Q: The target is a bacterial protein with a plastid lipid-associated protein/fibrillin conserved domain: MIDSKKALLLEMITGKNRGLLATPGDKAAILSALTQLEEFNPNPRPLEVPQLLEGNWRLLYTSSDELLGIGRFPLLELGQIYQCIRVADRKVYNIAEVQSLPLLEGLVSVAAEFEPVSEKRVNVKFNRFIIGSQRFIGYQSPNSLISDIEKGKKFIAIDFSLQARDQKGWLDITYLDEDLRIGRGNVGSVFVLTKVI

The starting binder is a nanobody: QVQLQESGGGLVQAGGSLRLSCAASGSISNVVMTGWYRQAPGKEREFVAAIFWNGNINYADSVKGRFTISRDNAKNTVYLQMNSLKPEDTAVYYCAVFAVRPFIATYWGQGTQVTVSS

Structure prediction before any mutation:
Amino acid sequence: MIDSKKALLLEMITGKNRGLLATPGDKAAILSALTQLEEFNPNPRPLEVPQLLEGNWRLLYTSSDELLGIGRFPLLELGQIYQCIRVADRKVYNIAEVQSLPLLEGLVSVAAEFEPVSEKRVNVKFNRFIIGSQRFIGYQSPNSLISDIEKGKKFIAIDFSLQARDQKGWLDITYLDEDLRIGRGNVGSVFVLTKVI
Amino acid sequence: QVQLQESGGGLVQAGGSLRLSCAASGSISNVVMTGWYRQAPGKEREFVAAIFWNGNINYADSVKGRFTISRDNAKNTVYLQMNSLKPEDTAVYYCAVFAVRPFIATYWGQGTQVTVSS
């Protein structure tokens, strides 16, 4: 029942390149499918199950044209996109791997703190931005990058703090199980993610 | 949806000057970088100049000392002053904004043609 609704959603997302190749009809069908799945959310209070929320999540689909805008730039392709949650520290790390034709691999990363404001909603305060080459950053994996950030490493990259600004954002976690998460942001965008190692 | 609009391109003789403008149609929160990129026919798009949230500025080596990027926060506009123009500066110039949301956000303009005749 839940498994069949999950399988349907994942099938609809397959081949759409996180949404870059989704037609308006695809987007409408995906929205309908994910909305039906949200009605069977096994964890309606996701912030009360930190063990499920914790970890690295990979983006499967978004309706955000702004996030996908990296993929519209000629000679740049979106690689994997991660949102890594560290619940005990109340931190989240957004990591986008950018693939260029050969020899040039880029990385864009944003570190943030999150603050629970209800059982399913978090406010997000962004505090660090990193953009550069994967080679000069020394990027091996999401976990290794996060470790370097937490140790205070300064990267050979564009790397600066996002302090003392009006940086309002919130995200509702509208579905959560052991390997799938759906979020909805304050501008109406939806995000479908799968947990990875 | 916010759109970026470039203006100020055109035809100019070598050694001349142009000033490009990039204006956003609405507010973009949490901007971390606004930059200029260019693409000549048959070439890859290349970085030209960027201005960051904290006021830091970077230039490509090929334009350093000739081009100046600046920002007018009151007008929500970023400028590229291009002096001592050379035929090799001929390209379509694109404005780009990188911002942070729950994930990374990018915005690109449509481009403006700059042609430098010898």
């Amino acid at each position: 029942m839940i498994d069949s609704k999950k399988a349907l959603l994942l099938e609809m997302i397959t081949g759409k390149n996180r949404g870059l190749l989704a037609t308006p009809g695809d987007k409408a069908a995906i929205l309908s499918a994910l909305t039906q799945l949200e009605e069977f959310n096994p964890n309606p209070r996701p912030l009360e199950v930190p063990q499920l929320l914790e970890g690295n999540w990979r983006l499967l689909y978004t309706s955000s044209d702004e996030l996908l805008g990296i993929g519209r730039f000629p000679l740049l392709e979106l690689g994997q996109i991660y949102q890594c949650i560290r619940v005990a520290d109340r931190k989240v790390y957004n990591i986008a791997e950018v693939q260029s034709l050969p020899l040039l691999e880029g990385l864009v990363s944003v570190a943030a703190e999150f603050e629970p404001v209800s059982e399913k909603r978090v406010n997000v305060k962004f505090n660090r931005f990193i953009i550069g080459s994967q080679r000069f950053i020394g990027y091996q994996s999401p976990n290794s990058l996060i470790s370097d950030i937490e140790k205070g490493k300064k990267f050979i990259a564009i790397d600066f703090s996002l302090q003392a600004r009006d940086q309002k954002g919130w995200l509702d976690i509208t579905y959560l199980d052991e390997d799938l998460r759906i979020g909805r942001g304050n501008v109406g965008s939806v995000f479908v993610l799968t947990k990875v190692i | 949806q916010v759109q970026l609009q470039e203006s100020g391109g055109g035809l100019v003789q070598a050694g001349g000057s142009l000033r490009l403008s990039c204006a956003a149609s609405g507010s973009i929160s949490n901007v971390v970088m606004t930059g200029w990129y260019r693409q000549a026919p048959g070439k890859e798009r290349e970085f030209v100049a960027a201005i960051f949230w904290n006021g830091n500025i970077n230039y490509a080596d090929s334009v350093k000392g000739r081009f100046t990027i600046s920002r007018d926060n009151a007008k929500n506009t970023v400028y590229l002053q291009m002096n001592s123009l050379k035929p090799e500066d001929t390209a379509v110039y694109y404005c780009a904004v990188f911002a942070v949301r729950p994930f990374i956000a990018t915005y690109w303009g449509q481009g403006t043609q700059v042609t430098v005749s010898s």

What is the site like?

A: It is largely hydrophobic. Target strands supply V108, V110, F126, F129 and F160, along with polar Q83 and N94, while a helix and the adjoining loop supply E66, L67, I70 and F73. Numbering is sequential along each chain, with no antibody scheme. All structures and outcomes here are computed predictions, not measurements.

Q: Each round mutates the template, meaning the best design so far. Do V32N in CDR1 and I104F in CDR3 make the association less stable?

A: Yes, it is predicted to be less stable. Neither this variant nor the starting design can be placed reliably on the target, so contacts cannot say why.

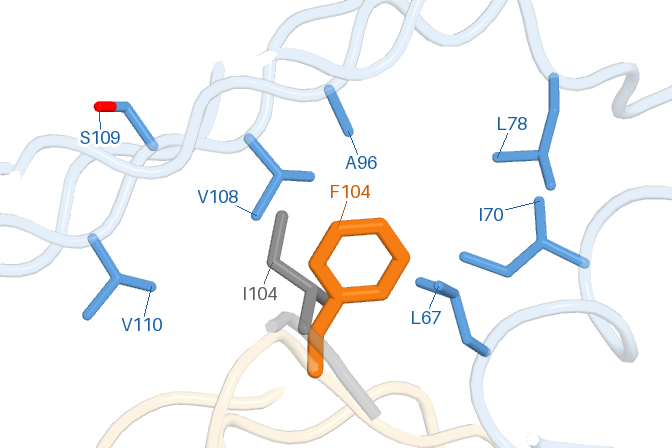
Binder mutation I104F near target L67, I70 and V108, with the old side chain gray, the new one orange and target residues blue. Here and below, any dashes link polar atoms that lie close in one sampled model; the description keeps to bonds found in a majority of the models.

Q: Is a version with V100K, A105I and Y107S, all in CDR3, a better binder than the template?

A: No, it is predicted to be poorer. It adds a positive charge and gives up an aromatic ring, and its position remains uncertain.

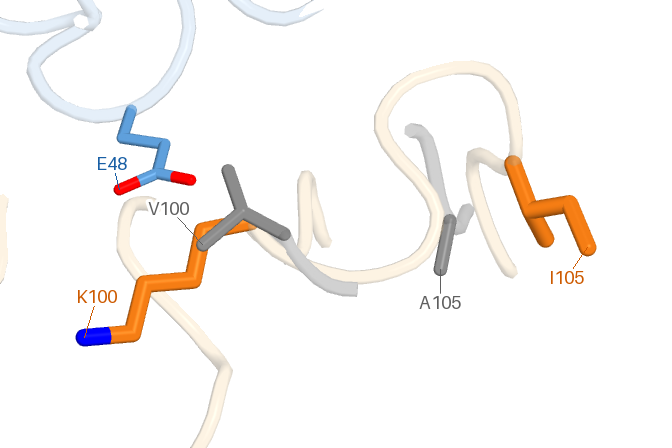
V100K and A105I near target E48, with the old binder laid onto the new pose.

Q: Are V31E, V32I, R101I and F103Q together a gain, a loss or neutral?

A: A predicted loss. The binder's loops become more negative, again without a dependable binding geometry to interpret.

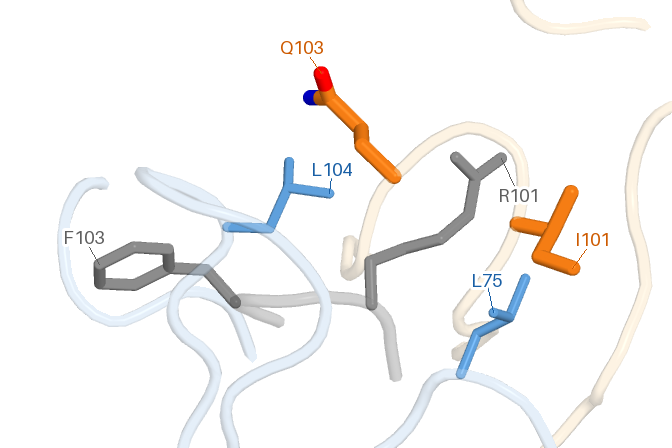
F103Q and R101I near target L75 and L104, with the old binder laid onto the new pose.

Q: Suppose F52H, P102T, I104T and Y107R are present. Does the binder become poorer?

A: Yes, by prediction. CDR2 and CDR3 become more polar and still find no clear place on the target. The starting design remains the template.

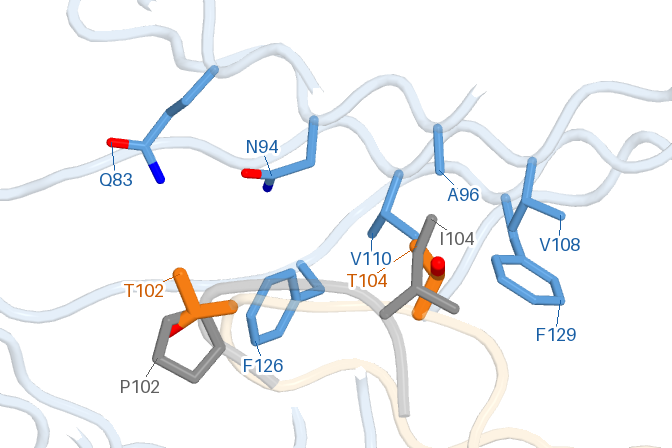
I104T and P102T near target Q83, N94, V108 and V110.

Q: Is W53L alone a downgrade?

A: No, it is a large predicted upgrade and becomes the template. The binder now settles into a defined position, with its CDR2 residue L53 against target F160. Leucine keeps a hydrophobic surface and may fit where the bulkier tryptophan cannot.

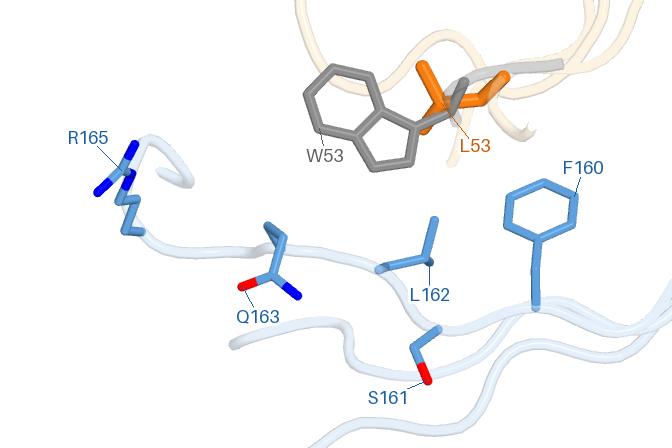
W53L near target F160 and L162.

Q: Do N30T, L53F, P102S and F103V destabilize the association?

A: Yes, modelled stability falls. Binder F53 still meets target F160, but T30 only grazes target Q167, and S102 lacks proline's backbone hydrogen bond to target Q83. Binder V103 no longer reaches target I81, Q83, F191 or L193, which suggests that this pocket needs a larger side chain.

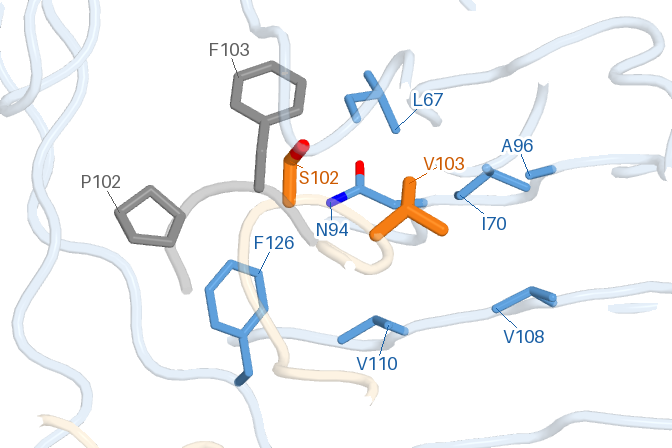
F103V and P102S near target L67, N94 and V108, with the old binder laid onto the new pose.

Q: How would you label F98L, V100P, R101D and A105L: gain, loss or neutral?

A: A predicted gain, and all are carried forward. Binder L105 touches target L67 as well as E66, where alanine meets only E66. Binder P100 keeps valine's contacts with target V110 and F126 and may stiffen CDR3. Binder L98 retains target F73 and F129 but loses V108, while D101, like the arginine, makes only glancing contact. No single mutation can be given the credit.

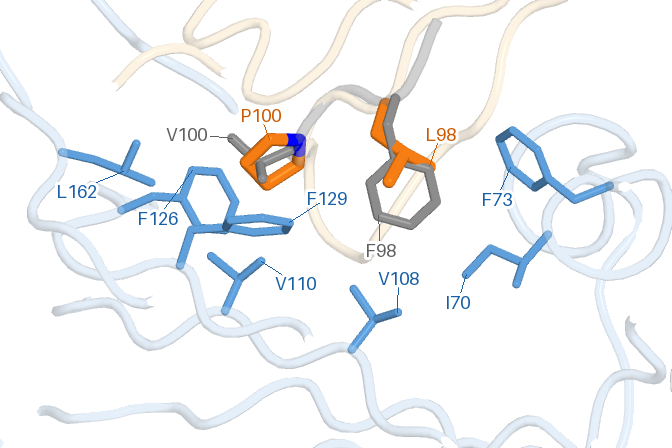
V100P and F98L near target F73, V110, F126 and F129.

Q: With I28T and F103W present, is the binder poorer?

A: No, it is expected to be better, and becomes the template. Binder W103 keeps phenylalanine's contacts with target L67, Q83, F191 and L193 and adds I81, perhaps filling the pocket more fully. Binder position 28 makes no lasting contact either way, though an indirect contribution is possible.

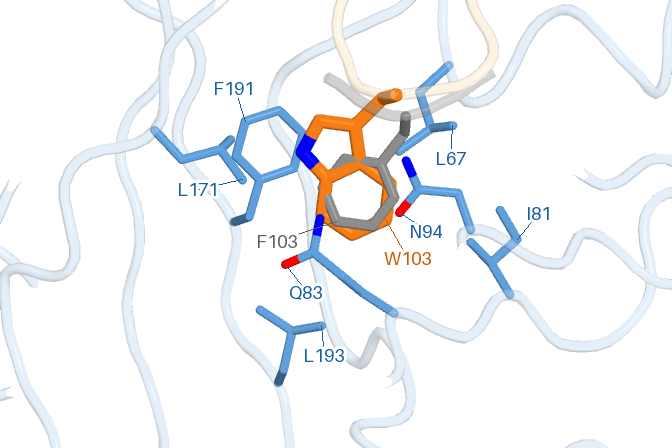
F103W among target L67, I81, Q83, F191 and L193.

Q: Should S29Y, L53Q and T106Y count as a downgrade?

A: Yes, a predicted downgrade. Binder Y106 keeps the backbone pairing with target E66, but loses threonine's additional hydrogen bond there and its packing against target G69 and F73. The ring may be too bulky beside the helix. Binder Q53 sets a polar group against target F160, and Y29 trades a hydrogen bond to target R165 for one to K168.

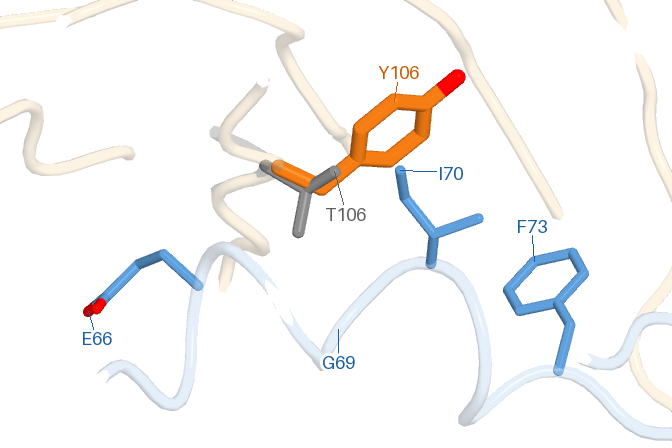
T106Y beside target E66, G69, I70 and F73.

Q: Do S29T, D101T and I104M make the complex less stable?

A: Yes, its computed stability drops. Binder T29 loses the hydrogen bond to target R165, and T101 loses aspartate's bond to target N186. Binder M104 picks up target I95 and A96 but leaves I70, so wider contact with the strands apparently does not compensate.

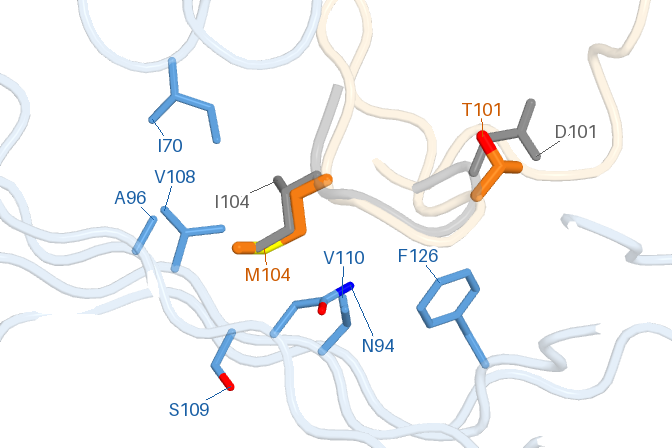
I104M and D101T near target I70, A96, V108 and F126.

Q: Does the N56V, W103V, I104T and T106I version bind better than the template?

A: No, it is predicted to be far poorer and has no reliable placement. In the template, W103 occupies the pocket, I104 lies against target I70, V108 and V110, and T106 hydrogen-bonds to target E66. Disturbing these together probably unseats CDR3. Binder N56 only brushes target I158 to begin with.

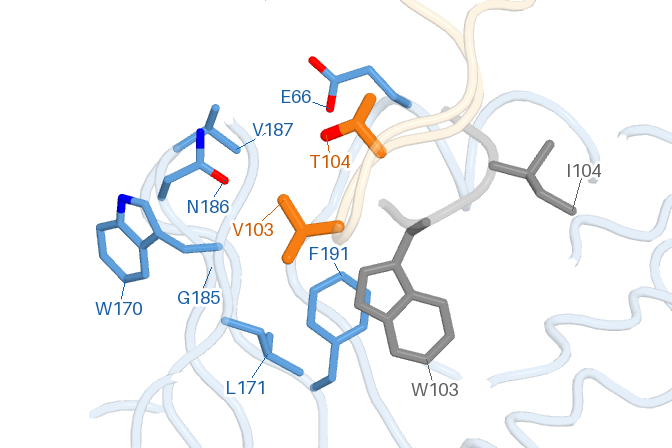
W103V and I104T with target E66, W170, L171 and F191.

Q: Gain, loss or neutral for N58Y, D101S and T106F?

A: A predicted loss. Binder Y58 packs better against target I158, and S101 bonds to target K168 instead of N186. But binder F106 forfeits threonine's extra bond to target E66 and its contact with F73. As with tyrosine there, binder Y37, L98 and I104 also lose contacts, suggesting that a ring displaces its neighbours.

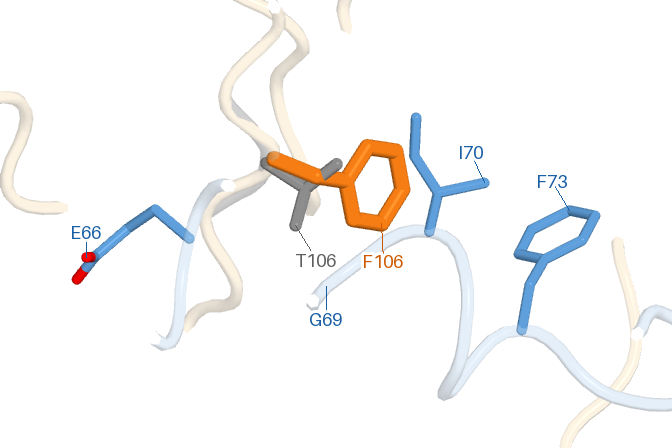
T106F beside target E66, G69, I70 and F73.

Q: Suppose the binder carries S29G, N56Y and L98G. Is it poorer?

A: Yes, far poorer in the prediction, with no trustworthy bound position. Glycine removes the binder L98 side chain that rests on target F73, and the new glycines may loosen CDR1 and CDR3. The part played by N56Y cannot be separated out.

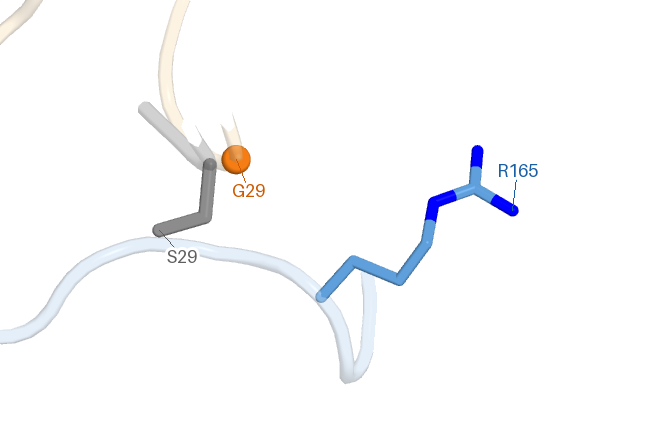
S29G near target R165.

Q: Is I104V by itself a step down from the template?

A: Yes, a large predicted step down. The shorter valine keeps target V108 and V110 but loses I70, N94 and S109. Binder Y37, F52 and L98 also part from target P74, F129 and F73, respectively, so a small trim seems to shift the wider interface.

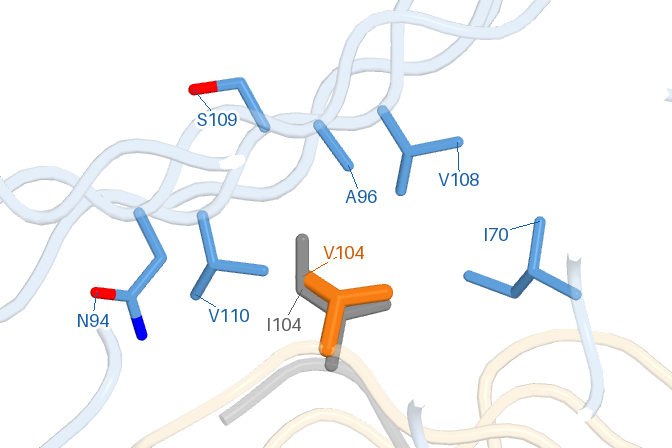
I104V near target I70, N94, V108, S109 and V110.

Q: Do W103F, I104V and T106A together make the association less stable?

A: No, it is predicted to become more stable, and all are kept. The contacts do not explain this. Binder F103 stays in the pocket but loses target L193, and V104 gives up the same target residues as it does alone. Binder A106 keeps the backbone pairing with target E66 and packs against I70 and F73, but loses the extra hydrogen bond and target G69. Since I104V alone fares badly, its effect seems to depend on its neighbours, with the smaller side chains perhaps settling together.

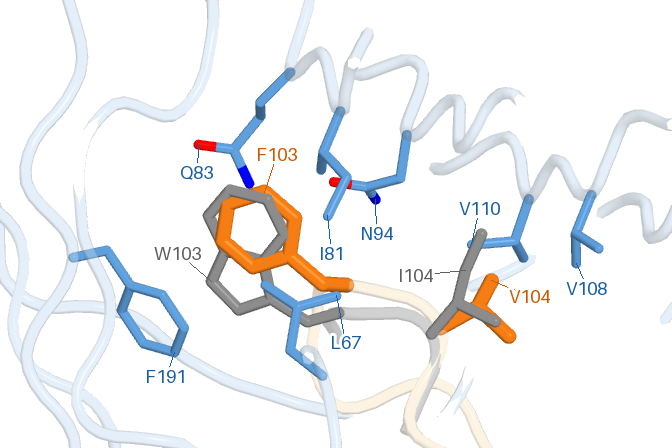
W103F and I104V among target L67, I81, V108, V110 and F191.

Q: Is the P100G, D101S and P102V version a better binder?

A: No, it is predicted to be poorer. Binder G100 merely grazes target F126, where proline packs against both V110 and F126, and S101 remains in light contact. Binder V102 gains target V124, W170 and L171, but CDR1 loses hydrogen bonds to target Q167 and K168. Removing the prolines may leave CDR3 too flexible.

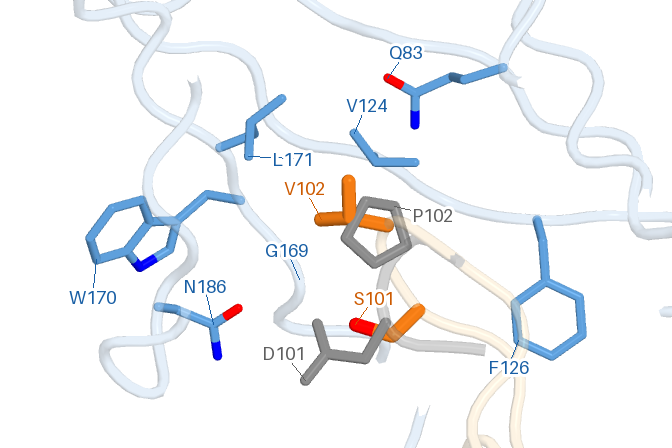
P102V and D101S near target Q83, V124, W170 and L171.

Q: Which design is best overall?

A: The one carrying I28T, W53L, F98L, V100P, R101D, I104V, A105L and T106A, with position 103 back to phenylalanine. It is predicted to bind far better than the start, through a confidently modelled interface.

Its sequence is: QVQLQESGGGLVQAGGSLRLSCAASGSTSNVVMTGWYRQAPGKEREFVAAIFLNGNINYADSVKGRFTISRDNAKNTVYLQMNSLKPEDTAVYYCAVLAPDPFVLAYWGQGTQVTVSS

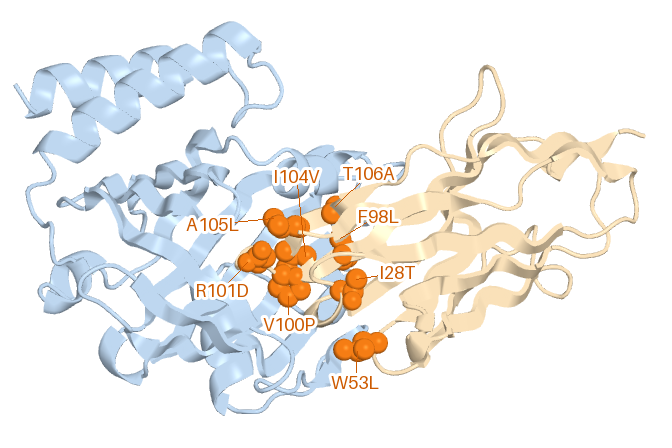
The whole final complex, with the target pale blue, the binder pale orange and side chains that differ from the start as orange spheres.

Q: What does this target want from a binder?

A: The predictions favor a mostly hydrophobic CDR3 spanning the strands and helix. That means an aromatic residue at binder 103 against target L67, I81 and F191, a branched aliphatic one at 104 on target V108 and V110, and leucines at 98 and 105 on target F73 and L67. Binder prolines 100 and 102 cover target F126, while the backbones of P102 and a small residue at 106 hydrogen-bond to target N94 and E66. In CDR2, leucine at 53 against target F160 is the only gain shown in isolation, with binder F52 packing alongside.

The predictions disfavor designs with a ring at binder 106, valine at 103, or glycine at 98 or 100, though each comes with other mutations. They also favor choosing positions 103, 104 and 106 as a set: isoleucine at 104 with W103 and T106, or, better still, valine with F103 and A106.